Nanobody substitutions against a cyanobacterial response regulator receiver protein

The surface covered by this nanobody was mostly one helix of the target, a response regulator receiver protein from Cyanophyceae, along with neighbouring structure on either side. The structures here were model-generated, and all binding effects were predicted from them rather than measured.

Target sequence: MKQILVIDDDAGIRDIIRFSLIALTDWNVLTAASGEEGLTIAYLHQPDAILLDMMMPNMDGAMTFEQLQVNEQTCNIPTILLTAKASPSEQLLKQGIKGWIVKPFKAKLLAAQIRAILHWQ

Starting nanobody, numbered sequentially along the chain: QVQLQESGGGLVQAGGSLRLSCAASERTSSISTMGWFRQGPGKEREFAAAISLSTASAYYADSVKGRFTISRDNDKNTVYLQMNSLKPDDTAVYYCAALVVVTVGFGGVTKGRVYWGQGTQVTVSS

Computed backbone of the complex, before any changes:
């Protein structure tokens, strides 16, 4: 059973991601409403992967990913970006982002996209 | 345990309309999201539409966007799927689903579980 952490400040997006993933998989889904909360949950609960929204107030997705990477307890957790852009910056790719999903995402494809990016069965 | 009661399915000609409803047995605010999945002949179950009960934000599969509208009643225990401009490809069993979210452990961490209805048949004839 996989555990996914979703970090996104939009409650509706968190709701639909959790709904669609749990409905279509046997995964568990944790949510965080901010980068700061996400860092704490990632550290304490050690998810198998993180879906990280790029556009959040105060601590955005790039800042959040940087903090995940400098902490030895979270730096190996694979992270996928949720972004409105067609691709992430070269800097984020060099920092080790595993992939990205373009918003608006298709709820029916979300689990398959995660599996493909992370090479999960 | 949440039990879901669907209604509104049936036989309709192409271009017609149907309105599905789904009522949850629980009247608590622990249901965060409700929606509809469908399974056509020989196909896998696929997402159709969902609504967040807290924000009223609605989400649709591309195949139904612009033709289907999901809504909720004021009590947040019943959702509706208005299905317009129906096509033969919309023929499927439509399953209502509800996400229940509960707090577990320390630190306010939540977990979710999806409950399913028994399904209602929608058949669109040419």
């Amino acid at each position: 059973m996989k555990q996914i952490l979703v970090i996104d400040d939009d409650a509706g997006i968190r709701d639909i991601i959790r709904f669609s993933l749990i409905a279509l998989t046997d995964w568990n889904v944790l949510t965080a409403a901010s980068g700061e909360e996400g860092l704490t949950i990632a550290y304490l609960h050690q998810p198998d992967a993180i879906l990280l929204d790029m556009m959040m107030p105060n601590m955005d997705g790039a800042m959040t990913f940087e903090q995940l990477q400098v902490n030895e307890q979270t730096c190996n957790i694979p992270t996928i970006l949720l972004t409105a852009k067609a691709s992430p910056s070269e800097q984020l790719l060099k920092q080790g982002i595993k992939g990205w999903i373009v918003k608006p995402f298709k709820a029916k494809l979300l689990a398959a996209q995660i599996r493909a990016i992370l090479h999960w069965q | 345990q949440v039990q879901l009661q669907e209604s509104g399915g049936g036989l309709v000609q192409a271009g017609g309309s149907l309105r599905l409803s789904c009522a949850a047995s629980e009247r608590t605010s622990s249901i965060s999201t409700m929606g509809w999945f469908r399974q056509g002949p020989g196909k896998e179950r696929e997402f159709a539409a969902a609504i967040s009960l807290s924000t009223a934000s609605a989400y649709y599969a591309d195949s139904v966007k612009g033709r289907f509208t999901i809504s909720r009643d004021n009590d947040k225990n019943t959702v509706y799927l208005q299905m317009n401009s129906l096509k033969p490809d919309d023929t499927a069993v439509y399953y209502c689903a509800a996400l229940v979210v509960v707090t577990v452990g320390f630190g306010g961490v939540t977990k979710g579980r999806v409950y399913w209805g028994q399904g209602t048949q929608v058949t669109v004839s040419s």

The target helix presented a hydrophobic face of I16, F19, I22, A23 and L24, bordered by the charged D15 and R18. Binder residues T33, F37, A50, A97 and L99 surrounded F19, while the binder's CDR2 met D15 and its CDR3 met R18. Each trial was built on and compared with the best design so far, called the template.

In trial 1, the Y59M+A97L substitutions were predicted to reduce affinity for the target. Y59 in CDR2 had hydrogen bonded to the backbone of target G12 and rested against G12 and I16. Methionine, which has no hydroxyl, lost that bond and lay against I16, F105 and A107. L97 in CDR3 still touched F19, but binder V114 and W116 lost contact with target A23. Either substitution could have been responsible.

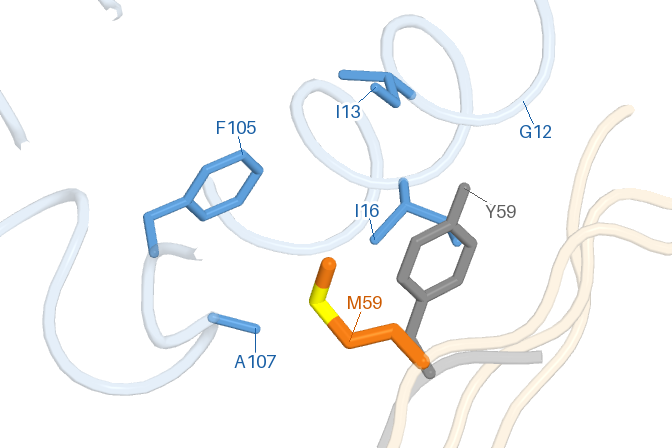
Y59M with target G12, I13, I16, F105 and A107, showing the old side chain in gray, the new one in orange and target residues in blue. Only one of the repeated predictions is pictured each time, with dashes for its possible hydrogen bonds; only those that persist from model to model count as bonds in the text.

Owing to A58T, in trial 2, the modelled complex strengthened. Neither alanine nor threonine at this CDR2 position made steady contact with the target, although nearby binder T55 gained a contact with target A11. The benefit may have come indirectly, through the shape of the loop. A58T joined the template.

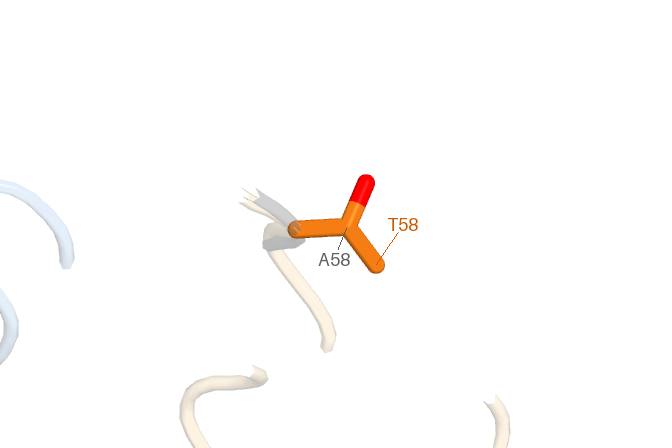
A58T, with no target residue close enough to draw.

Trial 3 set S52L against the template, and its predicted binding was inferior. S52 in CDR2 had hydrogen bonded to target D15, whereas leucine only leaned on G12. The bonds from binder S54 to D15 and from Y59 to the G12 backbone disappeared too. A bulky nonpolar group probably both deprived the carboxylate of a partner and disturbed the loop.

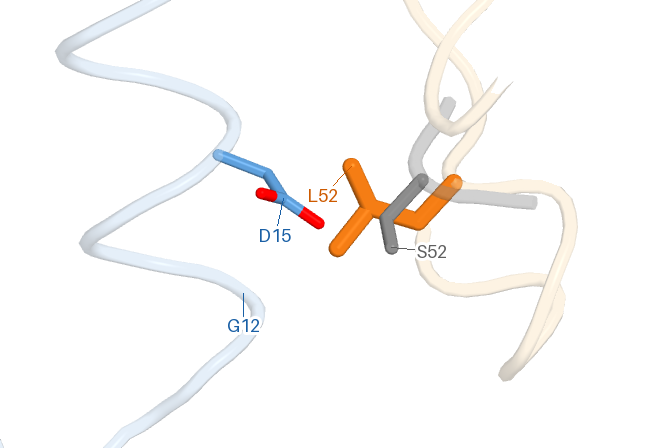
S52L with target G12 and D15.

Under A50Q+V101T, in trial 4, predicted binding was severely impaired. Q50 in CDR2 kept alanine's contact with target F19 and added I16, while T101 in CDR3 touched R18 as valine had. However, binder S52 and S54 both lost their hydrogen bonds to D15. The longer glutamine may have nudged CDR2 out of place, though its effect was not separated from that of V101T.

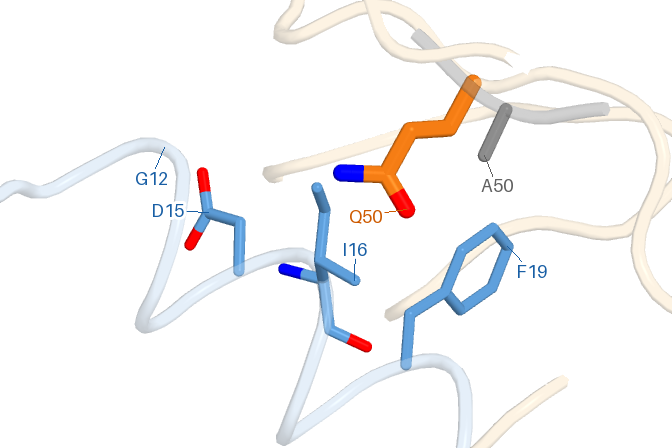
A50Q with target G12, D15, I16 and F19.

For trial 5, S54T made the nanobody bind about the same, according to the prediction. Threonine kept the hydroxyl, and with it the hydrogen bond from this CDR2 position to target D15. Its extra methyl group apparently offered nothing, and the template retained serine.

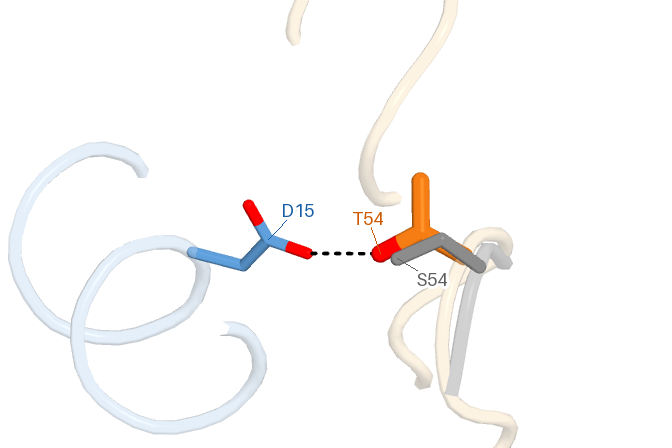
S54T with target D15.

The thing to know about Y59D+G112T, trial 6, is that it greatly weakened the computed interaction. Y59 had met target G12 and I16, and G112 in CDR3 had just grazed R18 and I22. The variant had no reliable binding arrangement, so there were no new contacts to inspect. A short, charged aspartate beside I16 and added bulk at 112 were both plausible causes.

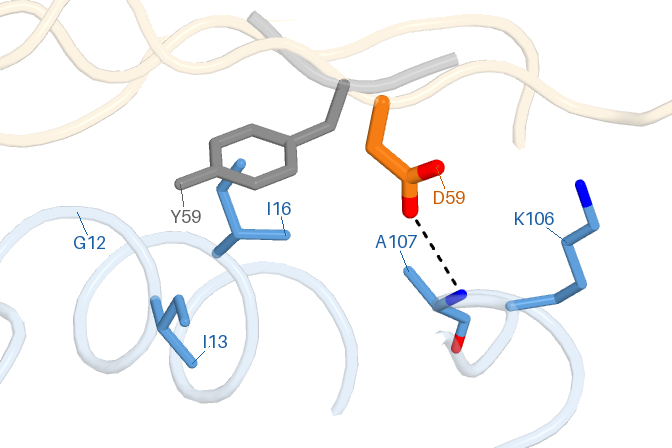
Y59D with target G12, I13, I16, K106 and A107.

In trial 7, the L99F substitution sharply reduced predicted affinity. L99 in CDR3 had nestled against target R18 and F19, and with phenylalanine the nanobody could not be placed with confidence. Both side chains are hydrophobic, so the likely problem was the size and shape of the rigid ring.

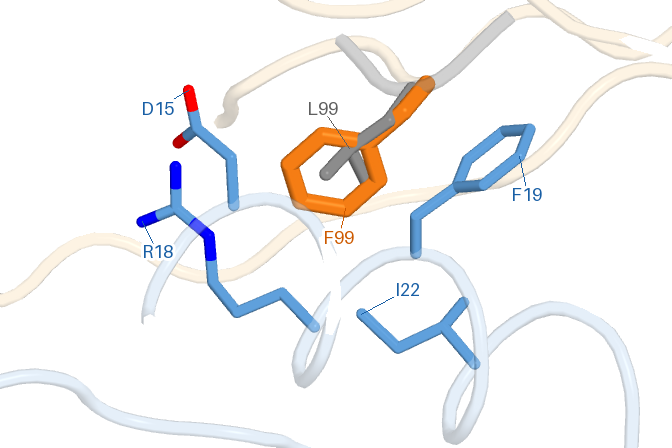
L99F with target D15, R18, F19 and I22.

With L99N, in trial 8, the complex was predicted to weaken greatly. Again no dependable arrangement emerged. Asparagine is fairly close to leucine in shape but polar, which suggested that the space beside target R18 and F19 needed hydrophobic character as well as a good fit.

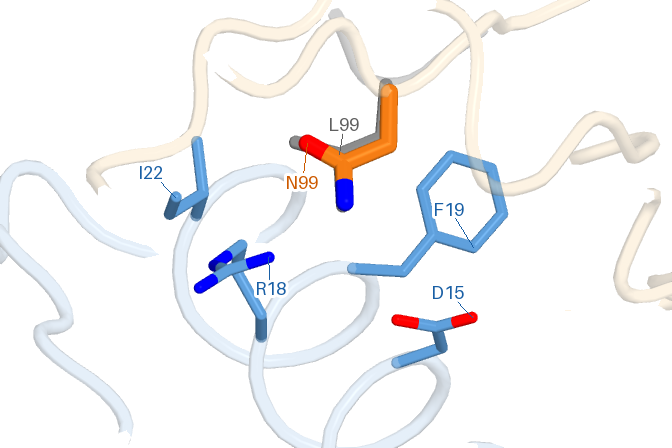
L99N with target D15, R18, F19 and I22.

Trial 9 compared S32A+L99F with the template, and its computed binding was far inferior. S32 in CDR1 had only brushed target D15, and the variant's position on the target was uncertain. Since L99F had done the same by itself, this said little about alanine at 32 beyond its failure to compensate.

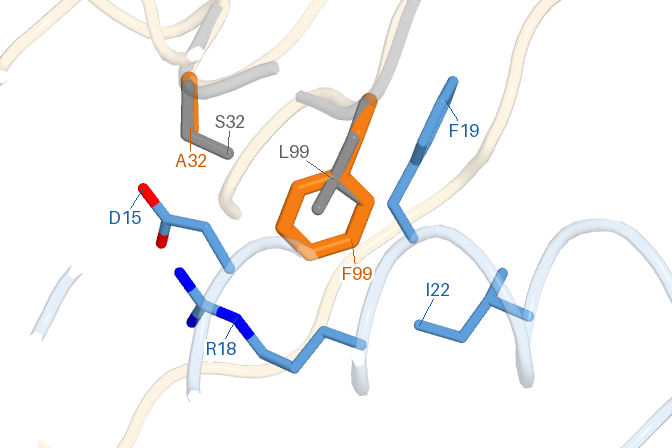
S32A+L99F with target D15, R18, F19 and I22.

Predicted binding under T55V+A56G, in trial 10, was improved. In CDR2, T55 had rested on target A11, whereas V55 only skimmed A11 and G12. Position 56 had no steady contact before or after. The contacts did not explain the gain, although glycine's backbone freedom might have eased the turn. Both substitutions were carried forward, with their separate contributions unknown.

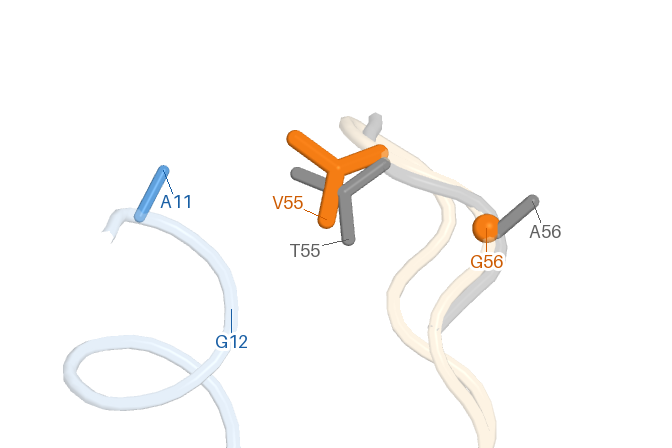
T55V+A56G with target A11 and G12.

In trial 11, A98P made the nanobody bind much worse in the model. A98 in CDR3 had lightly touched target F19, and proline made no steady contact. Binder F47 and V114 picked up contacts with F19, while F47 lost K108. Proline removes a backbone NH and restricts rotation, so it may have distorted the base of CDR3 right next to L99.

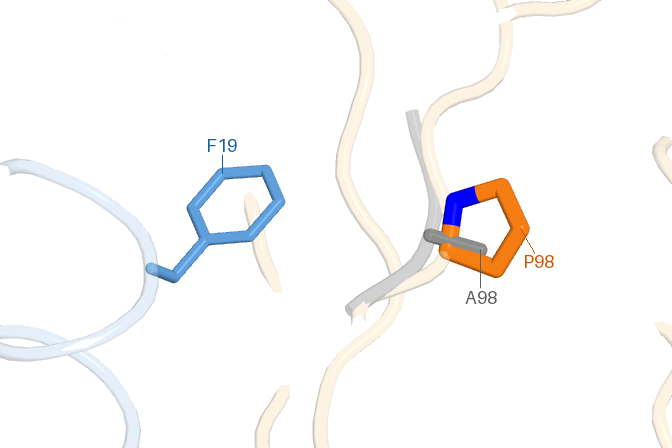
A98P with target F19.

The main point about G112L, trial 12, is that it was predicted to weaken the interaction greatly. Glycine had sat just within reach of target R18 and I22, and leucine left no credible arrangement of the complex. This part of CDR3 probably lacked room for a large side chain or needed a backbone shape that glycine adopts easily.

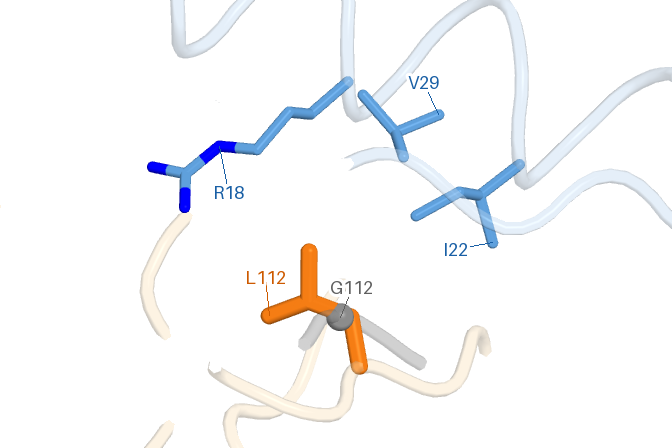
G112L with target R18, I22 and V29.

In trial 13, the S32N substitution enhanced predicted affinity. Where serine had made only glancing contact with target D15, asparagine formed a hydrogen bond. Its longer side chain presumably brought a donor within reach of the carboxylate, letting CDR1 join S52 and S54 around that residue. S32N became part of the template.

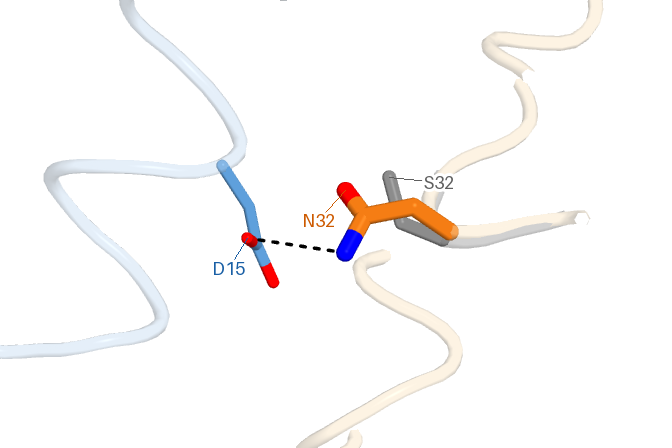
S32N with target D15.

With K111R+G112K, in trial 14, the modelled complex weakened substantially. K112 pressed against target R18, I22 and V29 and hydrogen bonded to the V29 backbone, and binder N32 gained a bond to R18. But R111 lost lysine's contact with L30. Elsewhere in CDR3, V101 and T110 lost their hold on R18, and V109 left I41. The new contacts seemed to come at the cost of the loop's original fit, though neither substitution was tested alone.

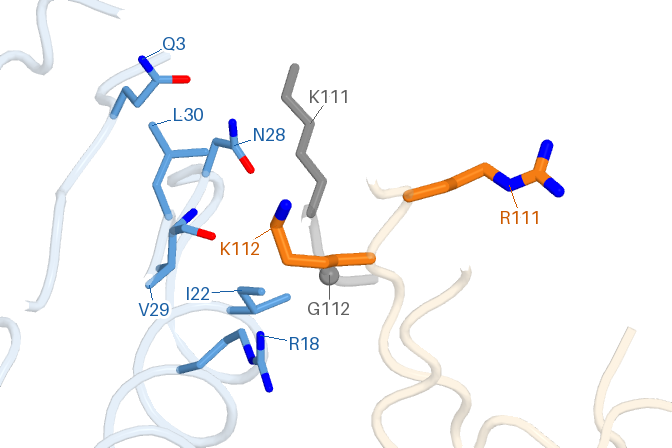
K111R+G112K with target Q3, R18, I22, N28, V29 and L30.

Trial 15 set L99N against the updated template, and its predicted binding was inferior. This time the nanobody had a defined position, with N99 touching target F19 but lacking leucine's contact with R18. The substitutions adopted since trial 8 may have softened the loss, but leucine was preferred in both backgrounds.

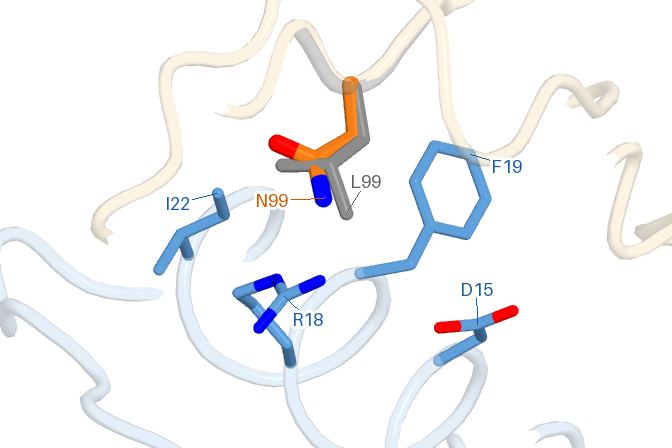
L99N with target D15, R18, F19 and I22.

Under A50V+V101I, in trial 16, computed binding was impaired. V50 touched target I16 as well as F19, and I101 stayed against R18. Binder F47 lost I16 and K108, while Y59 traded its hydrogen bond to the G12 backbone for one to the F105 backbone. As in trial 4, a larger residue at 50 reached I16 while CDR2 contacts shifted. That suggested crowding, but position 101 had also changed both times.

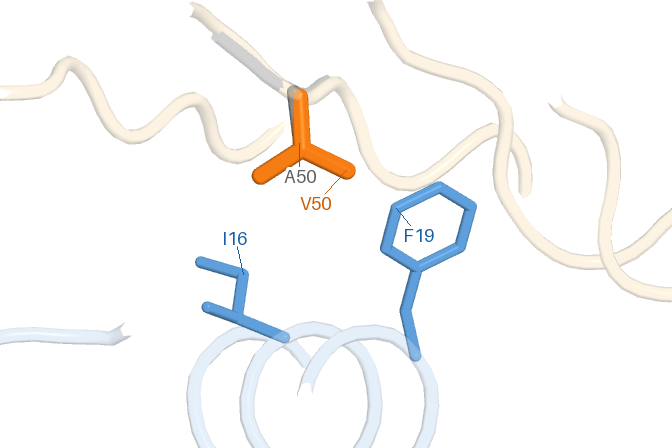
A50V with target I16 and F19.

In trial 17, G35P was predicted to make the nanobody bind far worse. G35, at the end of CDR1, had lain at the edge of contact with target F19, and the proline variant gave no trustworthy placement. Proline could have disrupted the strand there or intruded on the space that F19 occupied.

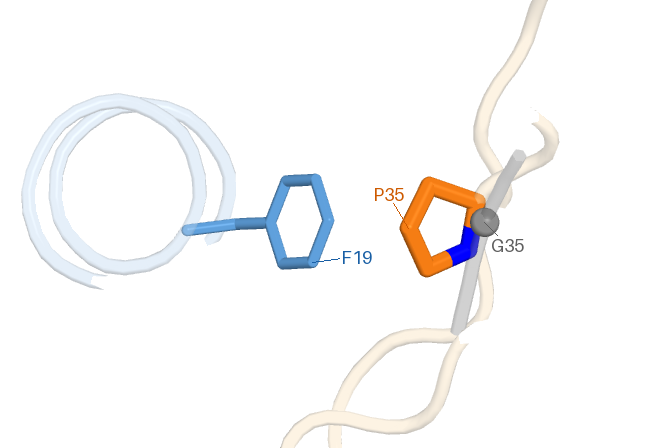
G35P with target F19.

The best design overall was the one from trial 13. It carried S32N+T55V+A56G+A58T and was predicted to bind far better than the starting nanobody, with a confidently modelled interface.

Final sequence: QVQLQESGGGLVQAGGSLRLSCAASERTSSINTMGWFRQGPGKEREFAAAISLSVGSTYYADSVKGRFTISRDNDKNTVYLQMNSLKPDDTAVYYCAALVVVTVGFGGVTKGRVYWGQGTQVTVSS

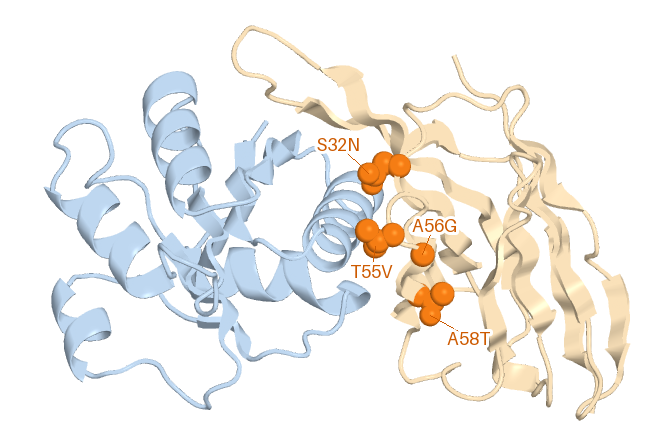
The final complex, with the target in pale blue, the binder in pale orange and side chains that differ from the start as orange spheres.

For this target, the predictions favored a close hydrophobic fit around F19, supplied by binder T33, F37, A50, A97 and L99, with leucine preferred at 99 over a ring or an amide. The aromatic F37, F47 and W116, together with V114, covered the rest of that face. Target D15 was best served by small polar donors: asparagine at 32, serine at 52, and serine or threonine at 54. Target R18 was held by packing from L99 and V101 and hydrogen bonding from T110. At the edges, Y59 bonded to the G12 backbone, D62 formed a salt bridge with K106, and V109 and K111 lay against I41, H45 and L30.

The predictions argued against leucine at 52, proline at 35 or 98, and replacing G112. Enlarging A50 or A97 and replacing Y59 also looked unfavorable, although those were only tested in pairs. Extra contacts did not help when established ones were lost. The computed gains came from adding a donor for D15 and from modest CDR2 changes at the margin of the interface, with the residues around F19 left as they were.